The target was a DUF4303 domain-containing protein from Chitinophaga.

Target sequence: MFDEHSQHLRKFLIAINYKGQAYFTVHGMDFTVTDVNINSSKVLLTGQDKWCFFRTKTELAAYIAQADHLWDADNMKEWAKGLDELSKVNAEIDLDFMLTAKDDIDDYYELYNTITFVEDFAEQIDDETMYALTLGSSTVREFFDAAADYFLWKDGDKEMLAIRGPRLLLAINNIYKELEKWIEV

Starting nanobody, numbered sequentially along its chain: EVQLVESGGGVVQPGRSLRLSCAASGFRISYYEMHWVRQAPGKGLEWIGNIYRTGRTNYNPSLKSLVTISRDDSTNTLYLQMNSLRAEDTAIYYCARVDRINLESLLNEIPFSWGKGTLVTVSS

Co-folded model of the target and the binder:
Amino acid sequence: MFDEHSQHLRKFLIAINYKGQAYFTVHGMDFTVTDVNINSSKVLLTGQDKWCFFRTKTELAAYIAQADHLWDADNMKEWAKGLDELSKVNAEIDLDFMLTAKDDIDDYYELYNTITFVEDFAEQIDDETMYALTLGSSTVREFFDAAADYFLWKDGDKEMLAIRGPRLLLAINNIYKELEKWIEV
Amino acid sequence: EVQLVESGGGVVQPGRSLRLSCAASGFRISYYEMHWVRQAPGKGLEWIGNIYRTGRTNYNPSLKSLVTISRDDSTNTLYLQMNSLRAEDTAIYYCARVDRINLESLLNEIPFSWGKGTLVTVSS
């Protein structure tokens, strides 16, 4: 169960493993852009649309407090006021797993979750190259269909995932390489 | 803004066909798996079918010969074609987007974003 503050504001403290180092960032919902119950998941960007990670929770909070370009800014800054080094991480994402995943069902489950996070970033920045490698990639789209069948709906068997998974593994390094251009630590 | 707005409902005679629309805004419909569901008066939700990100479709076996789901990426619209309508097809029809799971297990459930629904009444 998330702490009351994160649940109320729909802002979640995320620990990121990237290039062998632990960082922190925030992922959450932007309540300023919808009147309906539609999830609008966003990541923390710099003013130049770089995906920014911080070495400490305190640095993350300080950045949010001073930034002038935040989505859902009032709620984001309110959330950051409660953030300190004792704050519990709401989730952990291992971006480096994109480089180490194997042709194995448990690894495909973790890849599915990791790439979901990357696709939130890709959709938010609306960049042609990130789009082509992720949201618009037939390899990624086919993997997600197969993963949804197997993991979410329990209706499929492993057959499609056994075909689509290895294809994703051949492409995943290029996604990671492009993502590196967008990350600022 | 992210919105889903269903339309095309109304009163229709048995045996006729009807096409429902779901206009999406604030996101690209092809980035997400989309579903149609319905709720008849006094009944629970009944799944009609889905369209995957690739465009592949899957249907409730009991409805498979009567419905077709399609998507027009250029107009950002999801469709439900229904044929040979019967009185038991009277329901509120909803489109739903499978949201990306915010960090997989945070909610322990598959999150859906729902439209407000459109009423179809099959009546002579």

All structures and effects described here were predicted by computation, and none was measured in an experiment.

## Mutant 1: R53K, D99Q, R100K

Computed binding went down sharply when the nanobody received R53K in CDR2 with D99Q and R100K in CDR3. Its Arg53 had formed a salt bridge with target Glu119, Asp99 had rested against Asn39, and Arg100 had paired with Glu119, Asp120 and Glu123. The mutant could not be placed reliably. Lysine keeps the charge but lacks arginine's broad hydrogen-bonding group, which this acidic cluster may require.

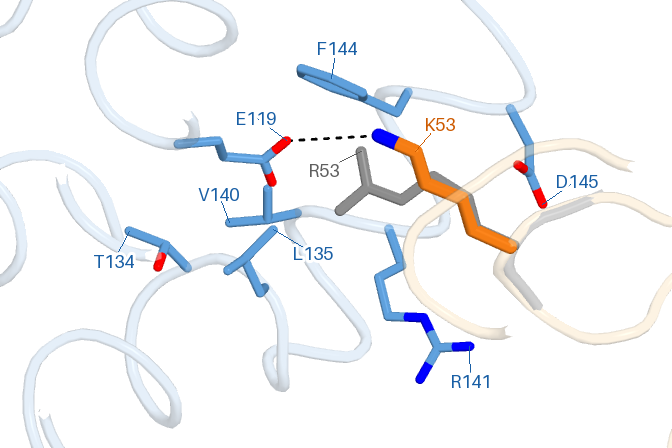
R53K near target Glu119, Arg141 and Phe144, with the old side chain in gray, the new one in orange and target residues in blue. Throughout, dashed lines are the polar contacts of just the one model drawn; the text follows the consensus of the predictions, so the two can differ.

## Mutant 2: Y52K, T54S

With Y52K and T54S in CDR2, the modelled interaction got stronger, and this mutant became the parent sequence. Lys52 stayed against target Asp145 and replaced the tyrosine's hydrogen bond to Asp149 with a salt bridge. Ser54 gave up threonine's packing but still hydrogen-bonded to Asp145. A positive charge beside two helical aspartates was a plausible source of the gain.

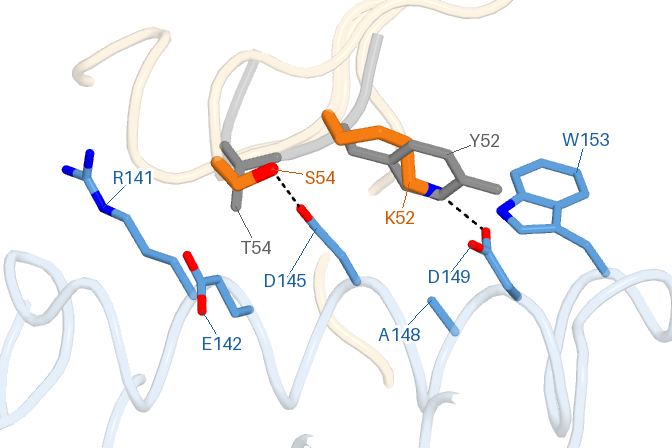
Y52K and T54S beside target Arg141, Asp145 and Asp149.

## Mutant 3: F27Y, Y32F, L103V

The combination of F27Y and Y32F in CDR1 with L103V in CDR3 was expected to reduce affinity greatly. Without its hydroxyl, binder residue 32 lost both its hydrogen bond and its packing with target Glu123. Tyr27 reached target Asn37, while Val103 stayed with target Phe12 and Phe117 and traded Ala91 for Phe2. The missing hydroxyl was a likely cause, though it was not tested alone.

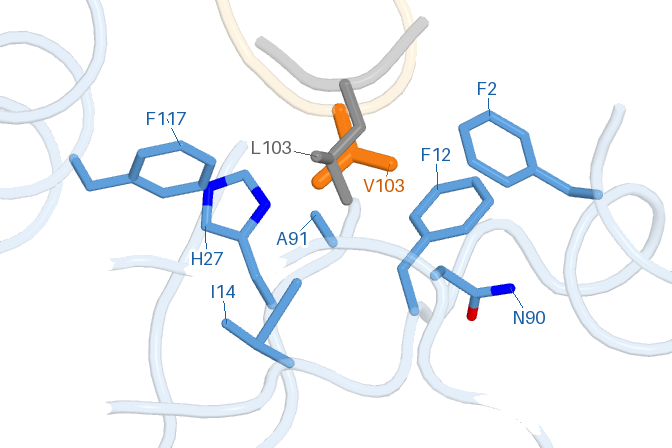
L103V among target Phe2, Phe12, Ala91 and Phe117.

## Mutant 4: S30D, K52M, R53Y

S30D in CDR1, together with K52M and R53Y, made the modelled interaction much weaker. Asp30 turned a hydrogen bond with target Arg141 into a salt bridge. Met52 and Tyr53 kept some packing but lost the salt bridges to target Asp149 and Glu119, respectively. The new ion pair apparently could not make up for removing positive charge opposite an acidic surface.

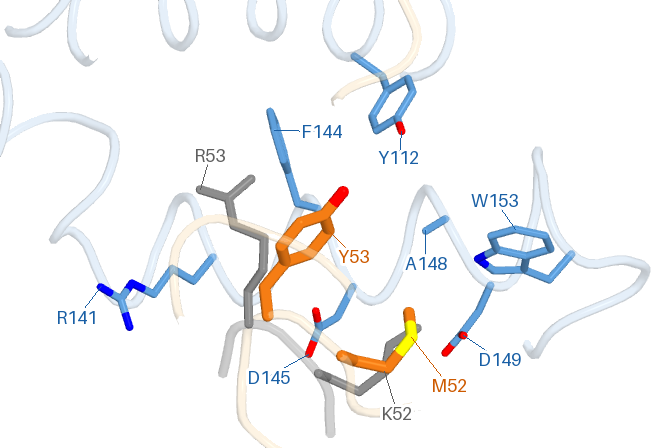
K52M and R53Y near target Phe144, Asp145 and Asp149.

## Mutant 5: R53Y, R97K

Pairing R53Y with R97K in CDR3 sent computed binding far down. Tyr53 hydrogen-bonded to target Tyr112 and lay against Phe144, Asp145 and Ala148, but the Glu119 salt bridge was gone. Lys97 made no lasting contact, where arginine had grazed target Ile38. The nanobody also shifted, breaking the links from its Tyr32 to Glu123 and its Arg56 to Asp149, so the damage seemed to spread beyond the mutated sites.

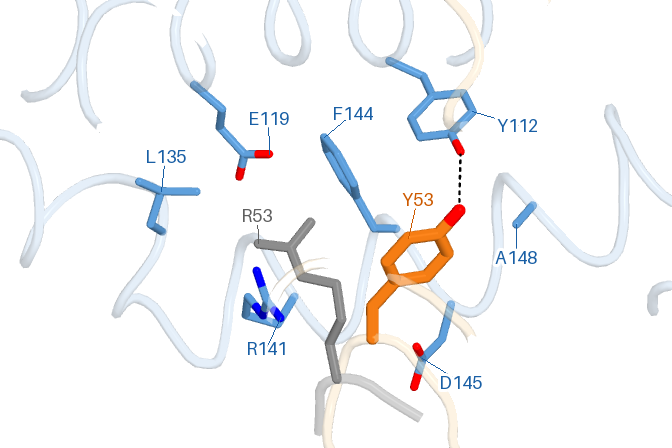
R53Y among target Tyr112, Glu119, Phe144 and Ala148.

## Mutant 6: E104D

E104D in CDR3 left computed binding essentially unchanged, and the parent sequence was retained. Asp104 formed a salt bridge with target Arg10, whereas glutamate had lacked a stable partner. An ion pair with a loop residue may barely repay the cost of shedding water and restricting motion.

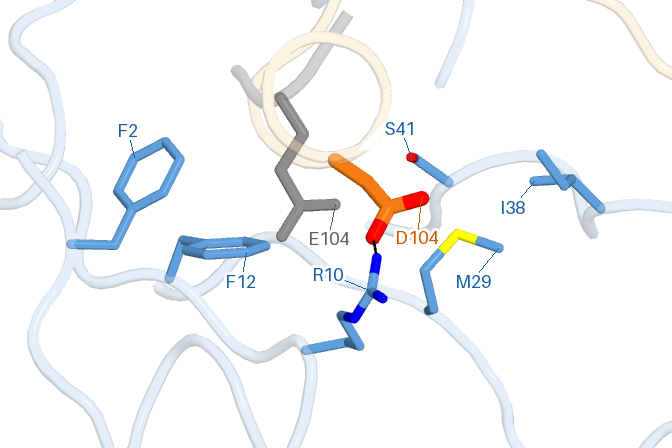
E104D near target Arg10 and Phe12.

## Mutant 7: R97Y, I101L

The modelled interaction became far weaker with R97Y and I101L in CDR3. In the parent sequence, Ile101 had nestled against target Tyr112 and Leu152, with its backbone bonded to Thr116, while Arg97 had made only marginal contact. No dependable binding mode emerged for the mutant, so contacts could not show which mutation was responsible.

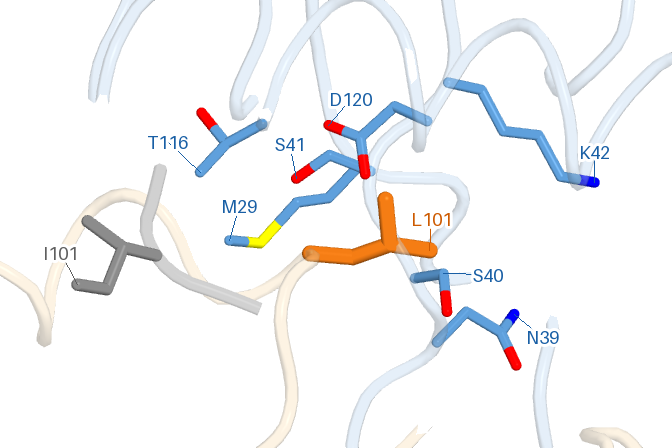
I101L, laid onto the parent sequence's pose, near target Lys42, Thr116 and Asp120.

## Mutant 8: Y32R, I110N

Y32R and the CDR3 mutation I110N were together expected to reduce affinity substantially. Arg32 formed a salt bridge with target Glu123 and a hydrogen bond with Ser40, but Asn110 lost isoleucine's contact with target Trp153. The new polar bonds probably did not replace the packing of the tyrosine ring, the hydrophobic cover on the tryptophan, or both.

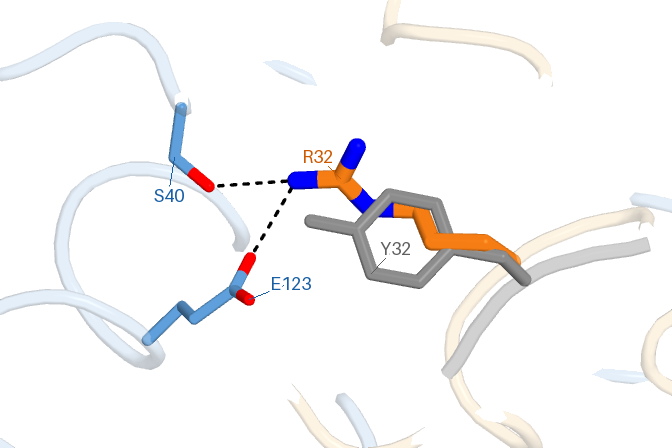
Y32R with target Ser40 and Glu123.

## Mutant 9: S113G

On its own, S113G at the end of CDR3 drove computed binding steeply down. Ser113 had only brushed target Asn37 and Ile38, too little to explain the effect. With glycine, the nanobody moved, and its Tyr31 lost contact with target Tyr131 and its Tyr32 the hydrogen bond to Glu123. Added backbone freedom may have loosened the base of the loop.

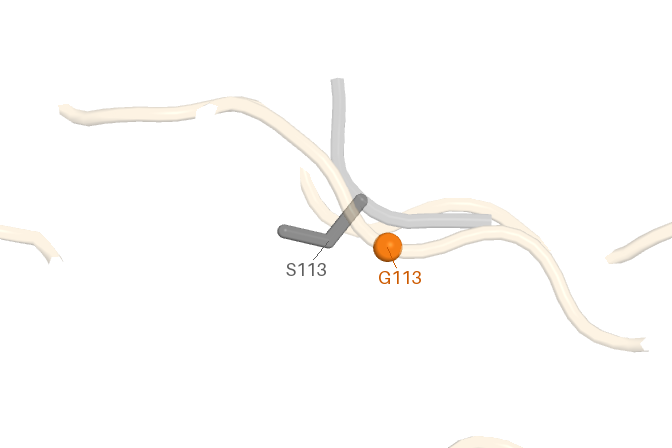
S113G, with the old binder laid onto the new pose and no target residue close enough to draw.

## Mutant 10: Y32H, L103V

When Y32H accompanied L103V, the modelled interaction got weaker. His32, like phenylalanine earlier, failed to hold target Glu123. Val103 kept leucine's hydrophobic partners and added target Phe2, and binder Leu107 and Ile110 gained contacts as well. This pattern pointed toward position 32, where histidine may be too short to reproduce tyrosine's hydrogen bond.

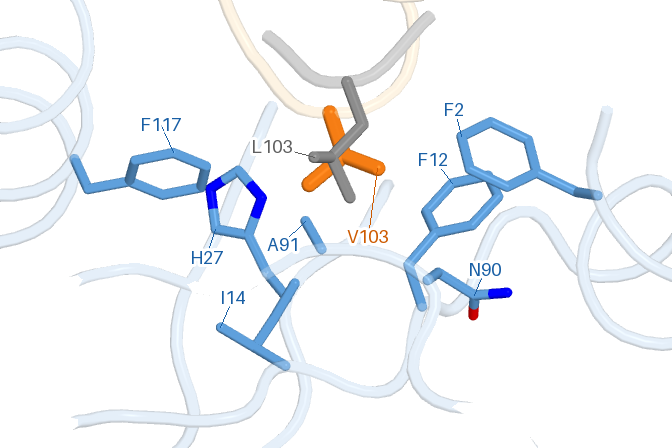
L103V beside target Phe2, Phe12, Ala91 and Phe117.

## Mutant 11: S54T, I101G, N102F

Computed binding went down with S54T, I101G and N102F. Thr54 regained its earlier packing, and Phe102 settled against target Ala91, Ile93, Thr116 and Phe117. Gly101, however, gave up target Tyr112 and Leu152, and the nanobody changed position. Losing the side chain at 101, or making room for the new ring, may have cost more than the added contacts returned.

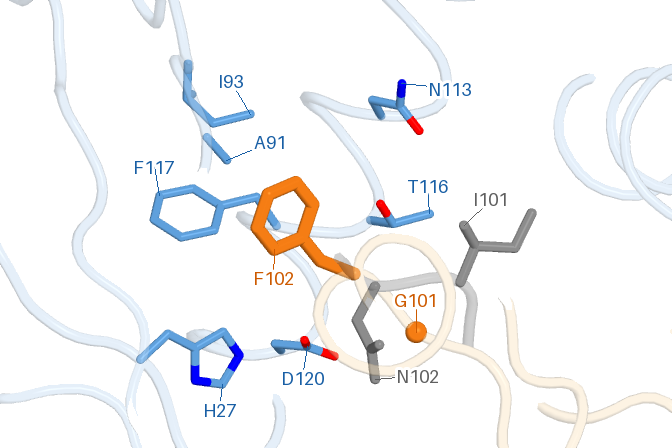
I101G and N102F near target Ala91, Ile93, Thr116 and Phe117.

## Mutant 12: R97Y

R97Y alone was expected to reduce affinity severely, so it could have sufficed to explain mutant 7. Tyr97 found no steady partner, the binding orientation changed, and binder Arg53 drew away from target Arg141. The faint contact of Arg97 with target Ile38 did not account for so large an effect. The arginine may instead have supported the shape of CDR3.

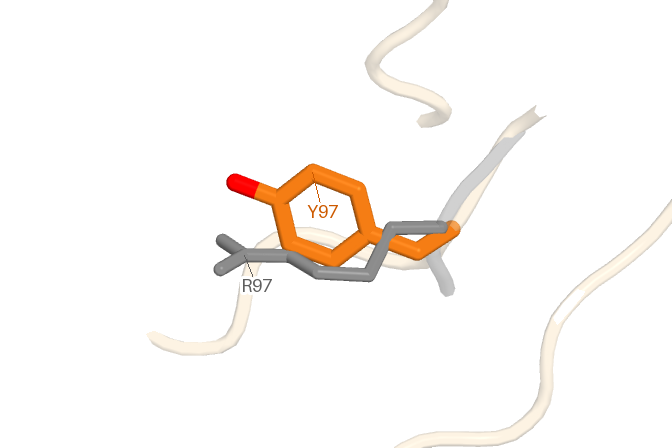
R97Y, with the old binder superimposed on the new pose and no target residue within drawing distance.

## Mutant 13: I101R

With I101R, computed binding went up, and the mutation joined the parent sequence. Arg101 left target Leu152 but kept the Tyr112 contact and the backbone bond to Thr116, while adding packing with Tyr109 and hydrogen bonds to Tyr109 and Asn113. Nearby, binder Asp99 engaged target Asn39, and Asn102 met His27. Arginine seemed to suit this helix by combining a long nonpolar stem with a hydrogen-bonding tip.

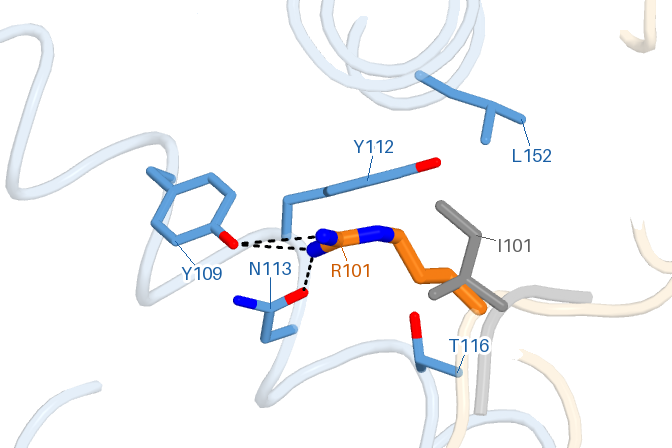
I101R beside target Tyr109, Tyr112, Asn113 and Thr116.

## Mutant 14: Y32N, S54K, R101V

Introducing Y32N, S54K and R101V left the modelled interaction much weaker. The replaced residues had all formed hydrogen bonds with the target: Tyr32 to Glu123, Ser54 to Asp145, and Arg101 to Tyr109 and Asn113. No trustworthy complex was obtained. Disturbing all three CDRs at once probably removed too much support, but the individual costs were unknown.

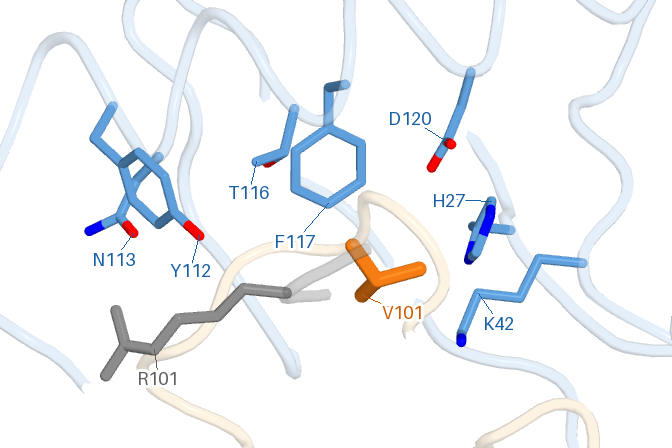
R101V near target Tyr112, Asn113 and Thr116.

## Mutant 15: S54T

S54T by itself made no appreciable difference to computed binding, and serine stayed. Thr54 kept the hydrogen bonds to target Asp145, and its extra packing against Arg141, Glu142 and Asp145 brought no evident benefit. This suggested that Y52K had driven the gain in mutant 2, and the CDR3 mutations the loss in mutant 11.

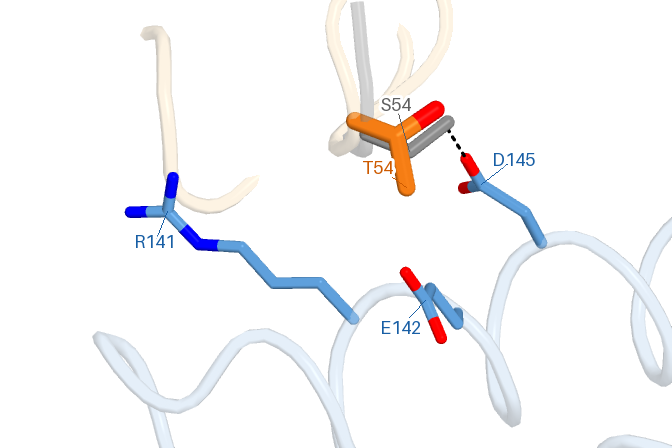
S54T with target Arg141, Glu142 and Asp145.

## Mutant 16: S30E, S105L, N108G

S30E, combined with S105L and N108G in CDR3, was expected to enhance affinity, and all three were kept. Glu30 lay against target Arg141 in place of serine's hydrogen bond. Leu105 reached target Phe12, Asn90, Ala91 and Phe117, where serine had made no stable contact, and Gly108 dropped a glancing contact with Arg10. Binder Asn102 and Leu103 released His27 and Phe12, respectively. Burial of Leu105 in a largely hydrophobic patch was a plausible explanation, although no mutant isolated it.

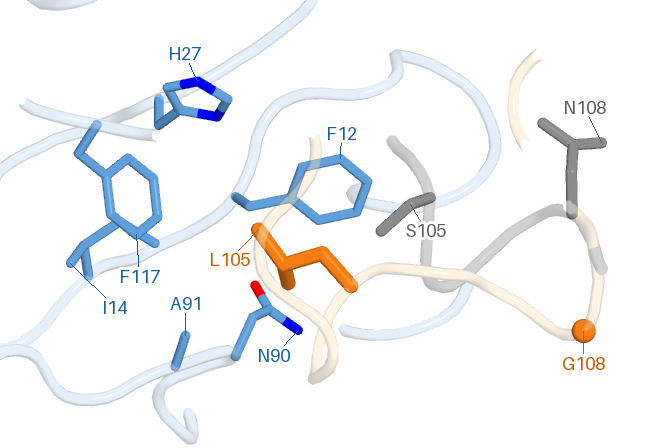
S105L and N108G, with the old binder laid onto the new pose, near target Phe12, Asn90, Ala91 and Phe117.

## What the predictions favored

Mutant 16 was the best design overall, with computed binding far above that of the starting nanobody. It carried S30E, Y52K, T54S, I101R, S105L and N108G.

Final sequence: EVQLVESGGGVVQPGRSLRLSCAASGFRIEYYEMHWVRQAPGKGLEWIGNIKRSGRTNYNPSLKSLVTISRDDSTNTLYLQMNSLRAEDTAIYYCARVDRRNLELLLGEIPFSWGKGTLVTVSS

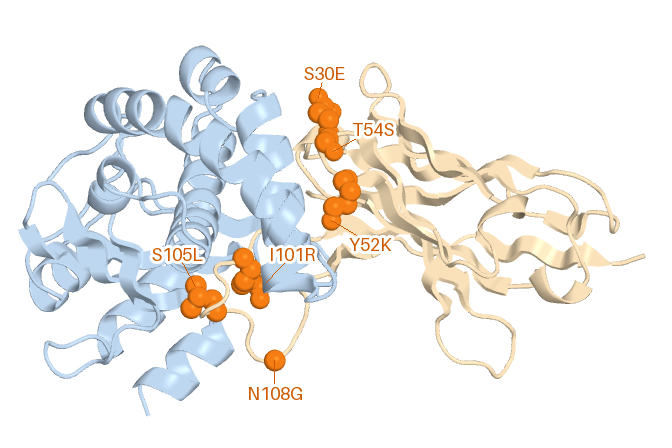
The whole final complex, with the target in pale blue, the binder in pale orange and side chains that differ from the start as orange spheres.

The predictions favored positive charge opposite the target's acidic helices: binder Lys52 for Asp149, Arg53 for Glu119, and Arg100 for Asp120 and Glu123. They also favored tyrosine at 32 to hydrogen-bond with target Glu123, and accepted either serine or threonine at 54 for Asp145. Arginine was preferred at 101, although its hydrogen bonds were absent from the final model, where CDR3 contacts were rearranged and binder Leu103 lay against target Tyr109, Tyr112 and Asn113.

Hydrophobic side chains completed the modelled interface. Binder Leu105 covered the patch around target Phe12 and Phe117, while Val98, Ile110 and Phe112 surrounded target Trp153. Binder Arg97 and Ser113, both hydrogen-bonded to target Asn39 in the final model, were worth preserving, since tyrosine at 97 or glycine at 113 was enough to lower computed binding greatly. On the less direct evidence of combined mutations, the predictions also disfavored replacing Tyr32, exchanging the salt-bridging arginines, or making position 110 polar, even when new contacts appeared in return.